Mutating a nanobody against Vibrio SpaK

The nanobody in this tutorial covers a mixed surface on SpaK, a surface presentation of antigens protein from Vibrio. The site brings together a strand, neighbouring helices and a short glycine-containing loop, with hydrophobic side chains lying alongside acidic ones.

Target sequence: MYRDPLSFSQNTTQDLAQSVRHALMQLGCSEELLLGFDSYSTIKMEFDDCEDVHISLENDRLWLWSRFNTKVSDLNHFSLSILKLLSKPMLNVETSQPVIGECEDGFEIKALVNPNCVDNVSEFSSVVEDFHSVIKSVLNEAA

Starting nanobody: EVQLVESGGGLVQAGGSLRLSCVASGIIISLDVLAWYRQPPGNERDWVATIYRVIKFIADSVKGRFTVSRDNAKNTLYLQMNSLEPEDTATYYCWDKPRDIWGQGTLVTVSS

A model of the two together, with the target as the first chain:
């Protein structure tokens, strides 16, 4: 892994896709859902109490994200509550916090996952569950 | 010793609903990867749904119709099956992944 920048970058991308695939299997994702899984794949995780959480590879970046059909402009009276929720640090998120972004059908919340946690199922499940907790809290505030 | 016992199967008309239960004994299942599989008559076991803590994965063939859940206080795994189709006819099994333990199965028959 300590050869040249191009070799490192290419190996990191391939290693990450394989590591994420393995981590998802350890969480119980079936091989059926992982057919053709690569460095640009998305897997959906479902929860009883909030919007689905997606995990996406985008080359060498690993994202958790969820989308809401509420326009950002409609969050006006909840903006302080949302800001407080998004300001709290999350373990194993590269920028420490999730981010909110406008999308065509509403808004999304994303977290850039530190890929080092993927090789430990406990750490990987924890970042997913922490993100789920944020999504659940955002849903409750927007209700 | 871990034992898994499924119940709740039976005969139901197409479009109907059933709730399957899988009661675990000998362990607390809240930390396990648990899954539902089904075996249609004369076919191999097919994956249906998995739950690990709060995270769920659902097979495309039943997405939107089936829901997996867990009641930690009752140490029980559930499969809520709605909008049942004749193709859902199978013996349904629960599986504890860490211990590779299966229940005995419960038969679901969906009539047209």
């Amino acid at each position: 892994m300590y050869r040249d920048p191009l070799s490192f970058s290419q190996n990191t991308t391939q290693d990450l896709a394989q590591s994420v695939r393995h981590a998802l299997m350890q969480l119980g994702c079936s091989e059926e859902l992982l057919l053709g899984f690569d460095s640009y794949s998305t897997i959906k995780m479902e929860f009883d109490d909030c919007e689905d959480v997606h995990i996406s590879l985008e080359n060498d970046r690993l994202w958790l994200w969820s989308r809401f059909n509420t326009k950002v402009s409609d969050l006006n009276h909840f903006s302080l509550s949302i800001l407080k929720l998004l300001s709290k640090p999350m373990l194993n998120v590269e920028t420490s916090q999730p981010v909110i972004g406008e999308c065509e059908d509403g808004f999304e919340i994303k977290a850039l996952v530190n890929p080092n946690c993927v090789d430990n199922v406990s750490e990987f499940s924890s970042v997913v569950e922490d993100f789920h907790s944020v999504i659940k809290s955002v849903l409750n505030e927007a209700a | 010793e871990v034992q898994l016992v499924e119940s709740g199967g039976g005969l139901v008309q197409a479009g109907g609903s059933l709730r399957l239960s899988c009661v675990a004994s000998g362990i607390i299942i809240s930390l396990d990867v648990l899954a539902w599989y089904r075996q249609p008559p004369g076919n191999e076991r097919d994956w249906v749904a998995t739950i690990y803590r709060v995270i769920k994965f659902i097979a495309d063939s039943v997405k939107g119709r089936f829901t997996v859940s867990r009641d930690n206080a009752k140490n029980t795994l559930y499969l809520q099956m709605n909008s049942l189709e004749p193709e859902d006819t199978a013996t349904y099994y629960c599986w504890d992944k860490p211990r590779d333990i299966w229940g005995q199965g419960t038969l679901v028959t969906v009539s047209s």

Residues are numbered sequentially along each chain, not by an antibody scheme. The binder's CDR2 makes most of the starting contacts, reaching the target's loop at G28 to S30, its strand at I43 to E46, the adjoining F47 and D48, and its helix around E129. All structures and outcomes here are computed predictions that have not been verified by measurement. Each candidate is made from and compared with the parent sequence, the best design so far.

1. Would V54L+F57H bind the target more weakly than the parent sequence, or more strongly? Result: Far more weakly, by prediction. In the parent, binder V54 rests against target F47, E129 and H132, while binder F57 lies among target L24, L27, G28, C29, L33, I43 and M45. The candidate has no reliable binding position. A polar histidine plausibly suits that hydrophobic pocket poorly, though the larger leucine may also matter.

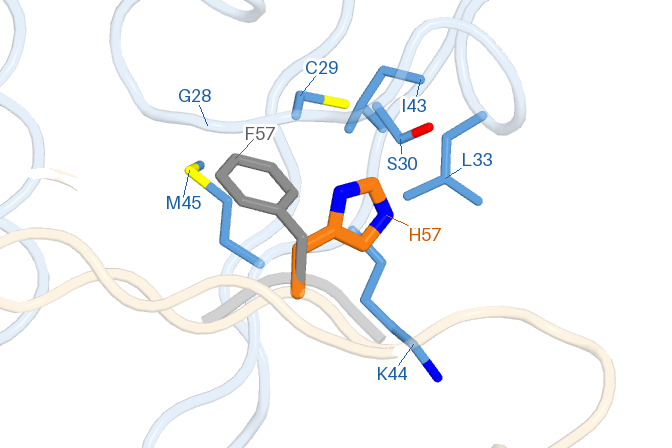
F57H is overlaid on the parent's pose near target L33, I43 and M45, with the old side chain gray, the new one orange and target residues blue. Each close-up shows one of several predicted models, with close polar atoms joined by dashes; the text counts only contacts that most of the models share.

2. Does Y52L+I58L improve or worsen binding? Result: It greatly worsens predicted binding. Binder Y52 touches target L27 and S125 in the parent, and binder I58 leans on target E46. With the leucines, the placement becomes uncertain. Either the lost aromatic ring or the altered branching at position 58 could spoil the fit.

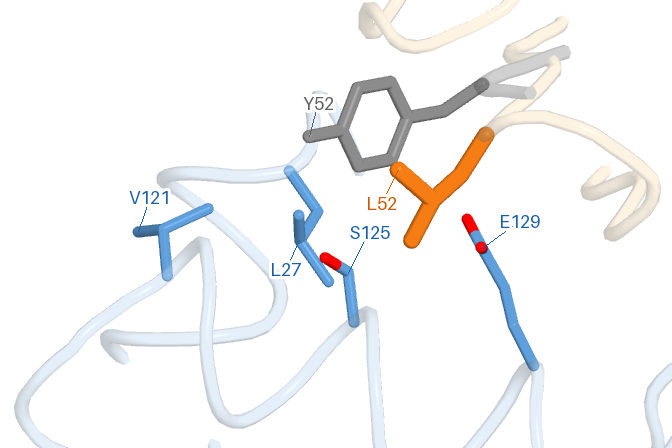
Y52L is shown with target L27, V121, S125 and E129.

3. Would I55V+K97R help or hurt the interaction? Result: It is predicted to hurt badly. Binder I55 sits against target M45, F47 and V128, and K97 in the binder's CDR3 hydrogen-bonds to the backbone of target M25. Valine offers less hydrophobic surface, and arginine spreads its charge over a bulkier tip. No dependable complex emerges to show which matters more.

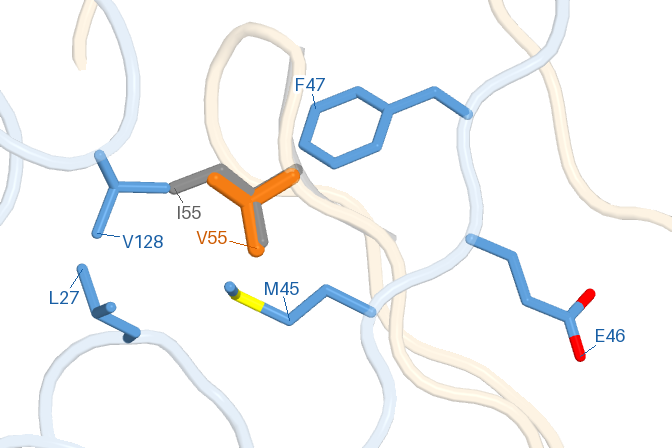
I55V is shown near target M45, F47 and V128.

4. Which better describes I28T+I58T: a stronger binder than the parent sequence, or a weaker one? Result: A stronger binder, as modelled. Binder I58 only rests against target E46, whereas T58 hydrogen-bonds to it. Threonine keeps the branched shape and adds a hydroxyl suited to a glutamate neighbour. Position 28, in the binder's CDR1, has no lasting target contact before or after, so T58 is the likelier contributor, though it is not tested alone. Both mutations enter the parent sequence.

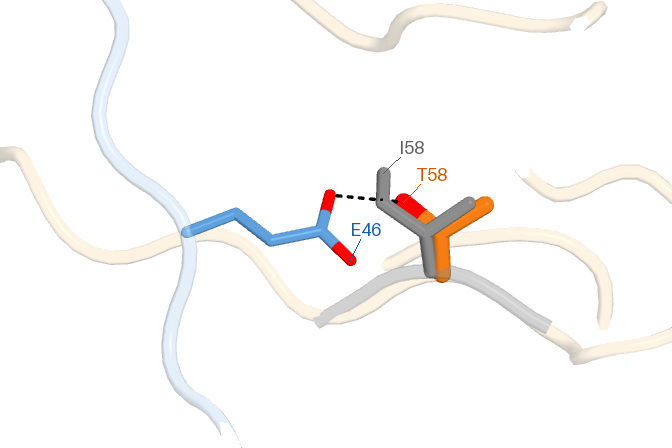
I58T is shown beside target E46.

5. Would Y52K+K56Y bind more weakly than the parent sequence, or more strongly? Result: Much weaker binding is expected. In the parent, binder Y52 contacts target L27 and S125, while binder K56 pairs backbone to backbone with target E46 and forms a salt bridge with target D48. Exchanging ring and charge removes that bridge's positive partner, but the candidate cannot be placed reliably, so the cause stays open.

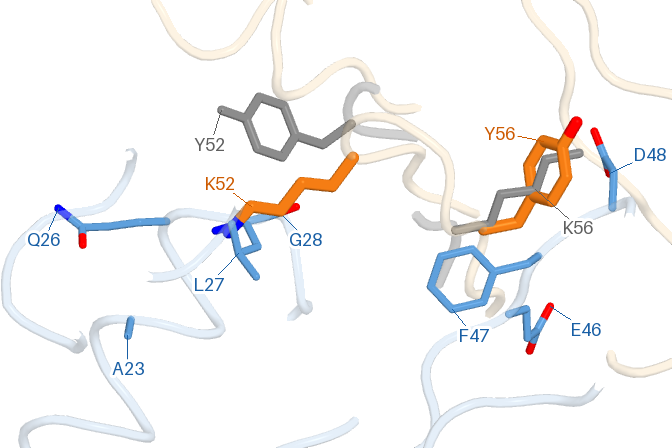
Y52K+K56Y is overlaid on the parent's pose near target Q26, L27, E46 and D48.

6. Does R53Q+I55V improve or worsen binding? Result: It worsens predicted binding. Binder R53 forms a salt bridge with target E129, which the neutral Q53 only grazes. Binder V55 keeps target M45 and F47 but no longer reaches V128. Both the lost charge pair and the thinner hydrophobic contact could contribute.

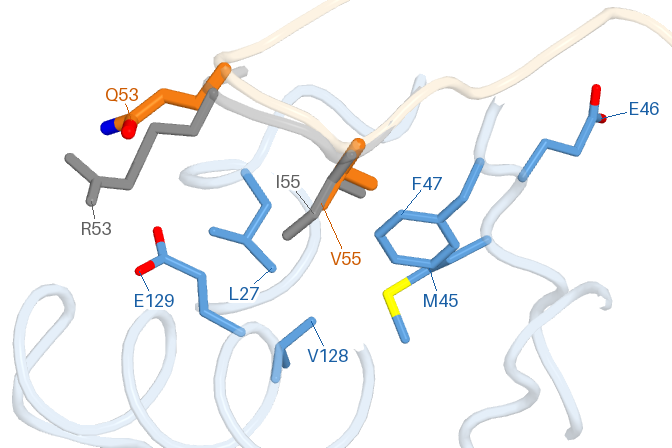
R53Q+I55V is shown with target M45, F47, V128 and E129.

7. Would V54N+F57H help or hurt the interaction? Result: It hurts severely in the prediction. Binder V54 and F57 cover nonpolar target side chains, including F47 for the first and L33, I43 and M45 for the second. The candidate finds no convincing position. Burying polar groups without hydrogen-bond partners is costly, which may count against both replacements.

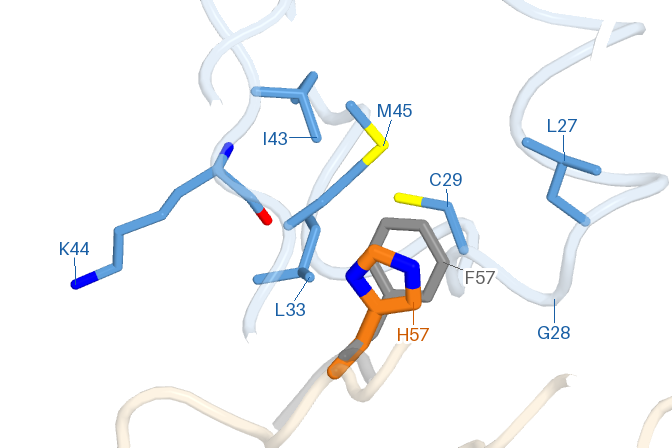
F57H is overlaid on the parent's pose among target C29, L33, I43 and M45.

8. Is T50N+K56Y a stronger binder than the parent sequence, or a weaker one? Result: A stronger one, as computed. Binder N50 keeps the hydrogen bond that T50 makes to the backbone of target G28. Binder Y56 retains the backbone pairing with target E46 and trades the salt bridge for packing across target E46, F47 and D48. Elsewhere, binder T58 adds a backbone hydrogen bond to target E46, and binder V33 meets target G28. Binder K63 is no longer close to the like charge of target K44, though binder F57 loses target L27 and binder K97 loses its bond to target M25. A closer fit along the strand may outweigh those losses. Since K56Y also appears in candidate 5, its companion mutation seems to matter. Both mutations are carried forward.

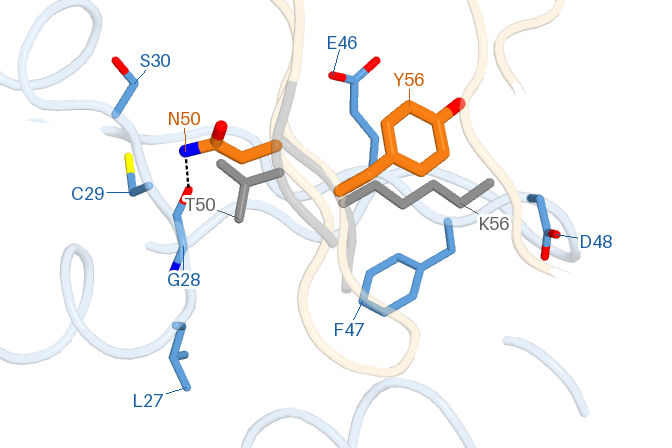
T50N+K56Y is shown with target G28, E46, F47 and D48.

9. Would N50T+T58A bind more weakly than the parent sequence, or more strongly? Result: Far more weakly, by prediction. Binder N50 bonds to the backbone of target G28, and binder T58 holds target E46 through both backbone and side chain. The candidate's placement is unresolved, but alanine has no hydroxyl to offer. The reversion may matter too, because it pairs T50 with Y56 in the binder, as candidate 5 does.

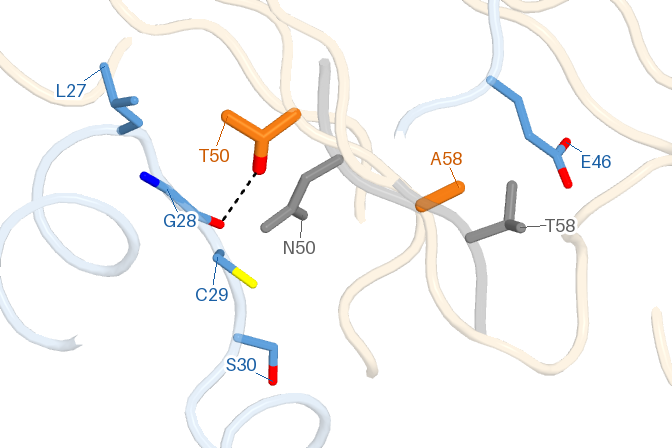
N50T+T58A is shown near target G28, C29 and E46.

10. Does V33H+F57V improve or worsen binding? Result: It sharply worsens modelled binding. V33, in the binder's CDR1, touches target G28, and binder F57 fills the space among target G28, C29, L33, I43 and M45. No trustworthy arrangement is found for the candidate. Valine is hydrophobic but probably too small to replace the ring, and histidine may crowd the target's loop.

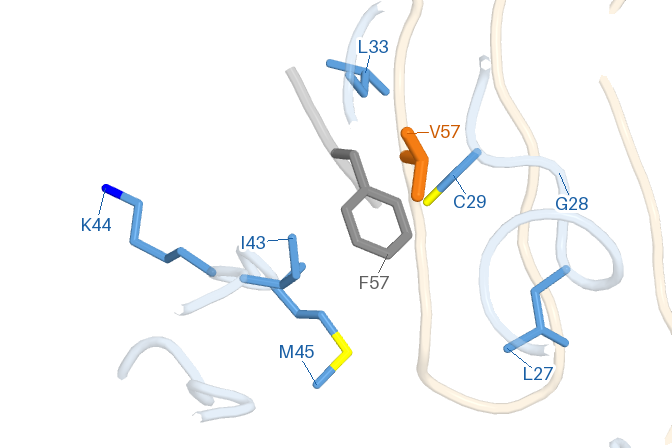
F57V is shown among target C29, L33, I43 and M45.

11. Would I29L+Y52K help or hurt the interaction? Result: It is predicted to help. Binder Y52 touches only target L27 in this parent, whereas K52 lies along target L27 and G28 and hydrogen-bonds to the backbone of Q26. Lysine's amino group plausibly suits the exposed carbonyls at this helix end. Position 29, in the binder's CDR1, makes no steady contact either way. Binder K63 gains contact with target K44, while binder V33, I55 and Y56 lose target G28, V128 and D48, respectively. The K52 and Y56 pairing of candidate 5 now fares well, which suggests that it depends on binder N50, L29 or both. Both mutations join the parent sequence.

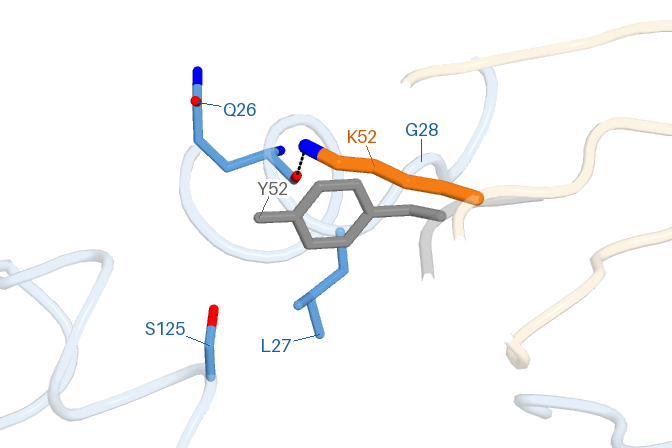
Y52K is shown with target Q26, L27, G28 and S125.

12. Which better describes N50G+F57H: a stronger binder than the parent sequence, or a weaker one? Result: A far weaker one, as computed. Glycine removes the binder side chain at the hydrogen bond to target G28 and makes the backbone more flexible. Histidine again puts polarity where binder F57 meets target L33, I43 and M45. With no settled complex, either change could be responsible.

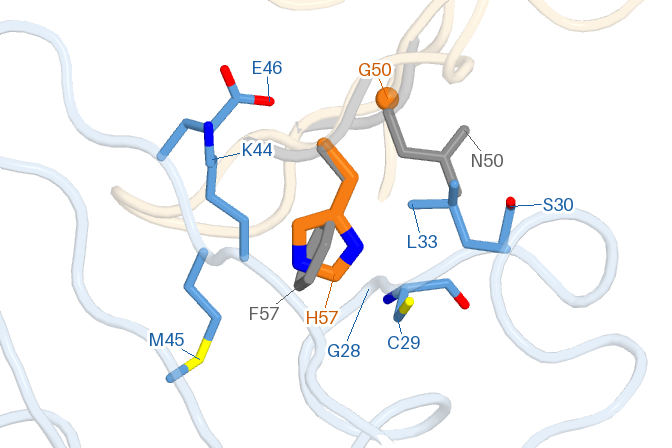
N50G+F57H is overlaid on the parent's pose near target G28, L33 and M45.

13. Would R53L+Y56F bind more weakly than the parent sequence, or more strongly? Result: Much weaker binding is expected. The nanobody shifts on the target. Binder R53's salt bridge to target E129 disappears, and L53 merely brushes target L27. Binder F56 keeps none of Y56's steady contacts with target E46 and F47, and binder K63 leaves target K44. Losing the charge, the tyrosine hydroxyl or both may unseat CDR2.

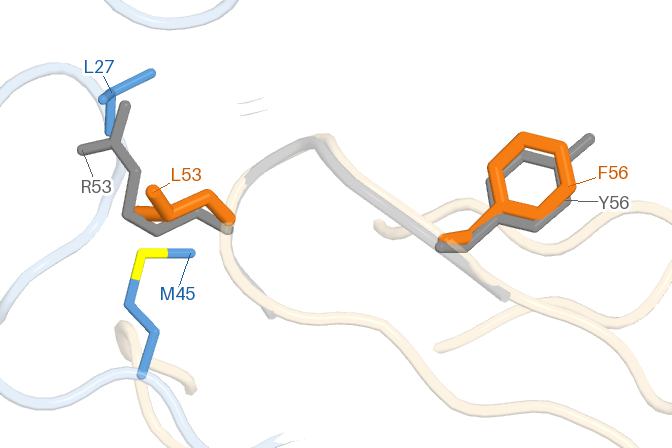
R53L+Y56F is shown near target L27 and M45, with the parent overlaid on the candidate's pose.

14. Does I55T+Y56H improve or worsen binding? Result: It greatly worsens predicted binding. Binder I55 nestles against target L27, M45 and F47, and binder Y56 lies over target E46 and F47. The candidate's position is unclear. Both replacements are smaller and more polar, so they probably cover this largely hydrophobic patch less well.

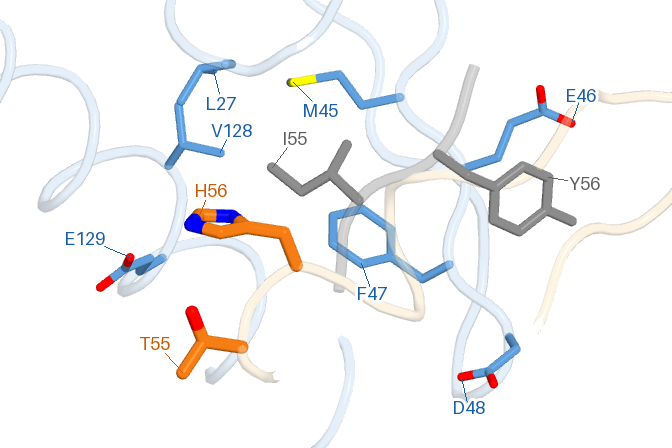
I55T+Y56H is overlaid on the parent's pose near target L27, M45, E46 and F47.

15. Would V54F+F57L help or hurt the interaction? Result: It is predicted to hurt a great deal. Binder V54 touches target F47, and binder F57 sits between the target's loop and strand. Both stay hydrophobic, yet no reliable complex results. Shape may be the reason: phenylalanine could be too bulky at 54, and leucine lacks the broad, flat ring at 57.

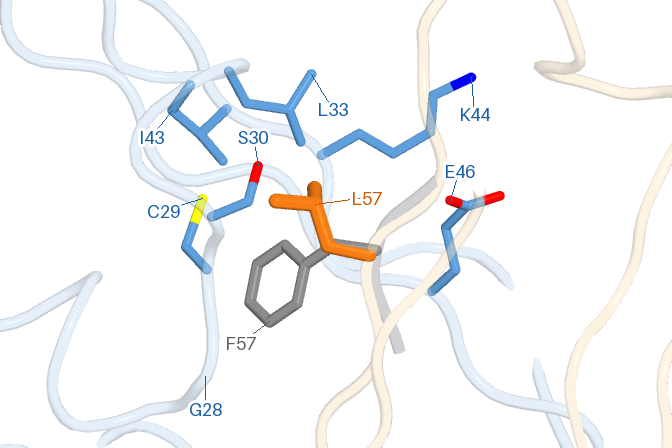
F57L is overlaid on the parent's pose near target G28, C29, L33 and I43.

The best design overall is candidate 11, which carries I28T+I29L+T50N+Y52K+K56Y+I58T. It is predicted to bind far better than the starting nanobody, and its interface is modelled with confidence.

Final sequence: EVQLVESGGGLVQAGGSLRLSCVASGITLSLDVLAWYRQPPGNERDWVANIKRVIYFTADSVKGRFTVSRDNAKNTLYLQMNSLEPEDTATYYCWDKPRDIWGQGTLVTVSS

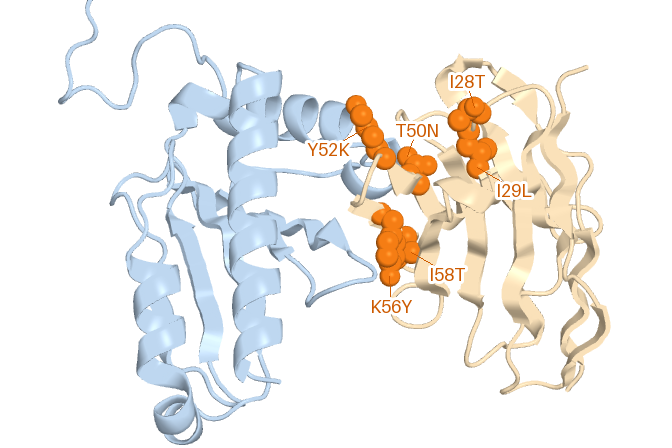
The whole final complex has the target in pale blue, the binder in pale orange and the side chains that differ from the start as orange spheres.

The predictions favor a CDR2 with a closely fitted hydrophobic centre. Binder F57 occupies the pocket lined by target C29, L33, I43 and M45, while binder V54 and I55 together cover target L27, M45 and F47. Along the target's strand, they favor binder Y56 pairing its backbone with target E46 and a hydroxyl-bearing T58 bonding to the same glutamate. The binder's framework adds support, with W47 on target S30, E32 and L33, K63 in a salt bridge with target E46, and S69 against target D48.

Around that centre, the predictions favor hydrogen-bond donors at binder N50 and K52 for the backbone of target G28 and Q26, and a positive binder R53 opposite target E129. They disfavor every candidate that replaces binder F57 or V54, shrinks I55, removes the charge at 53 or combines Y56 with T50. Because the mutations come in pairs, these are patterns across candidates, and a side chain's value can depend on the rest of the binder.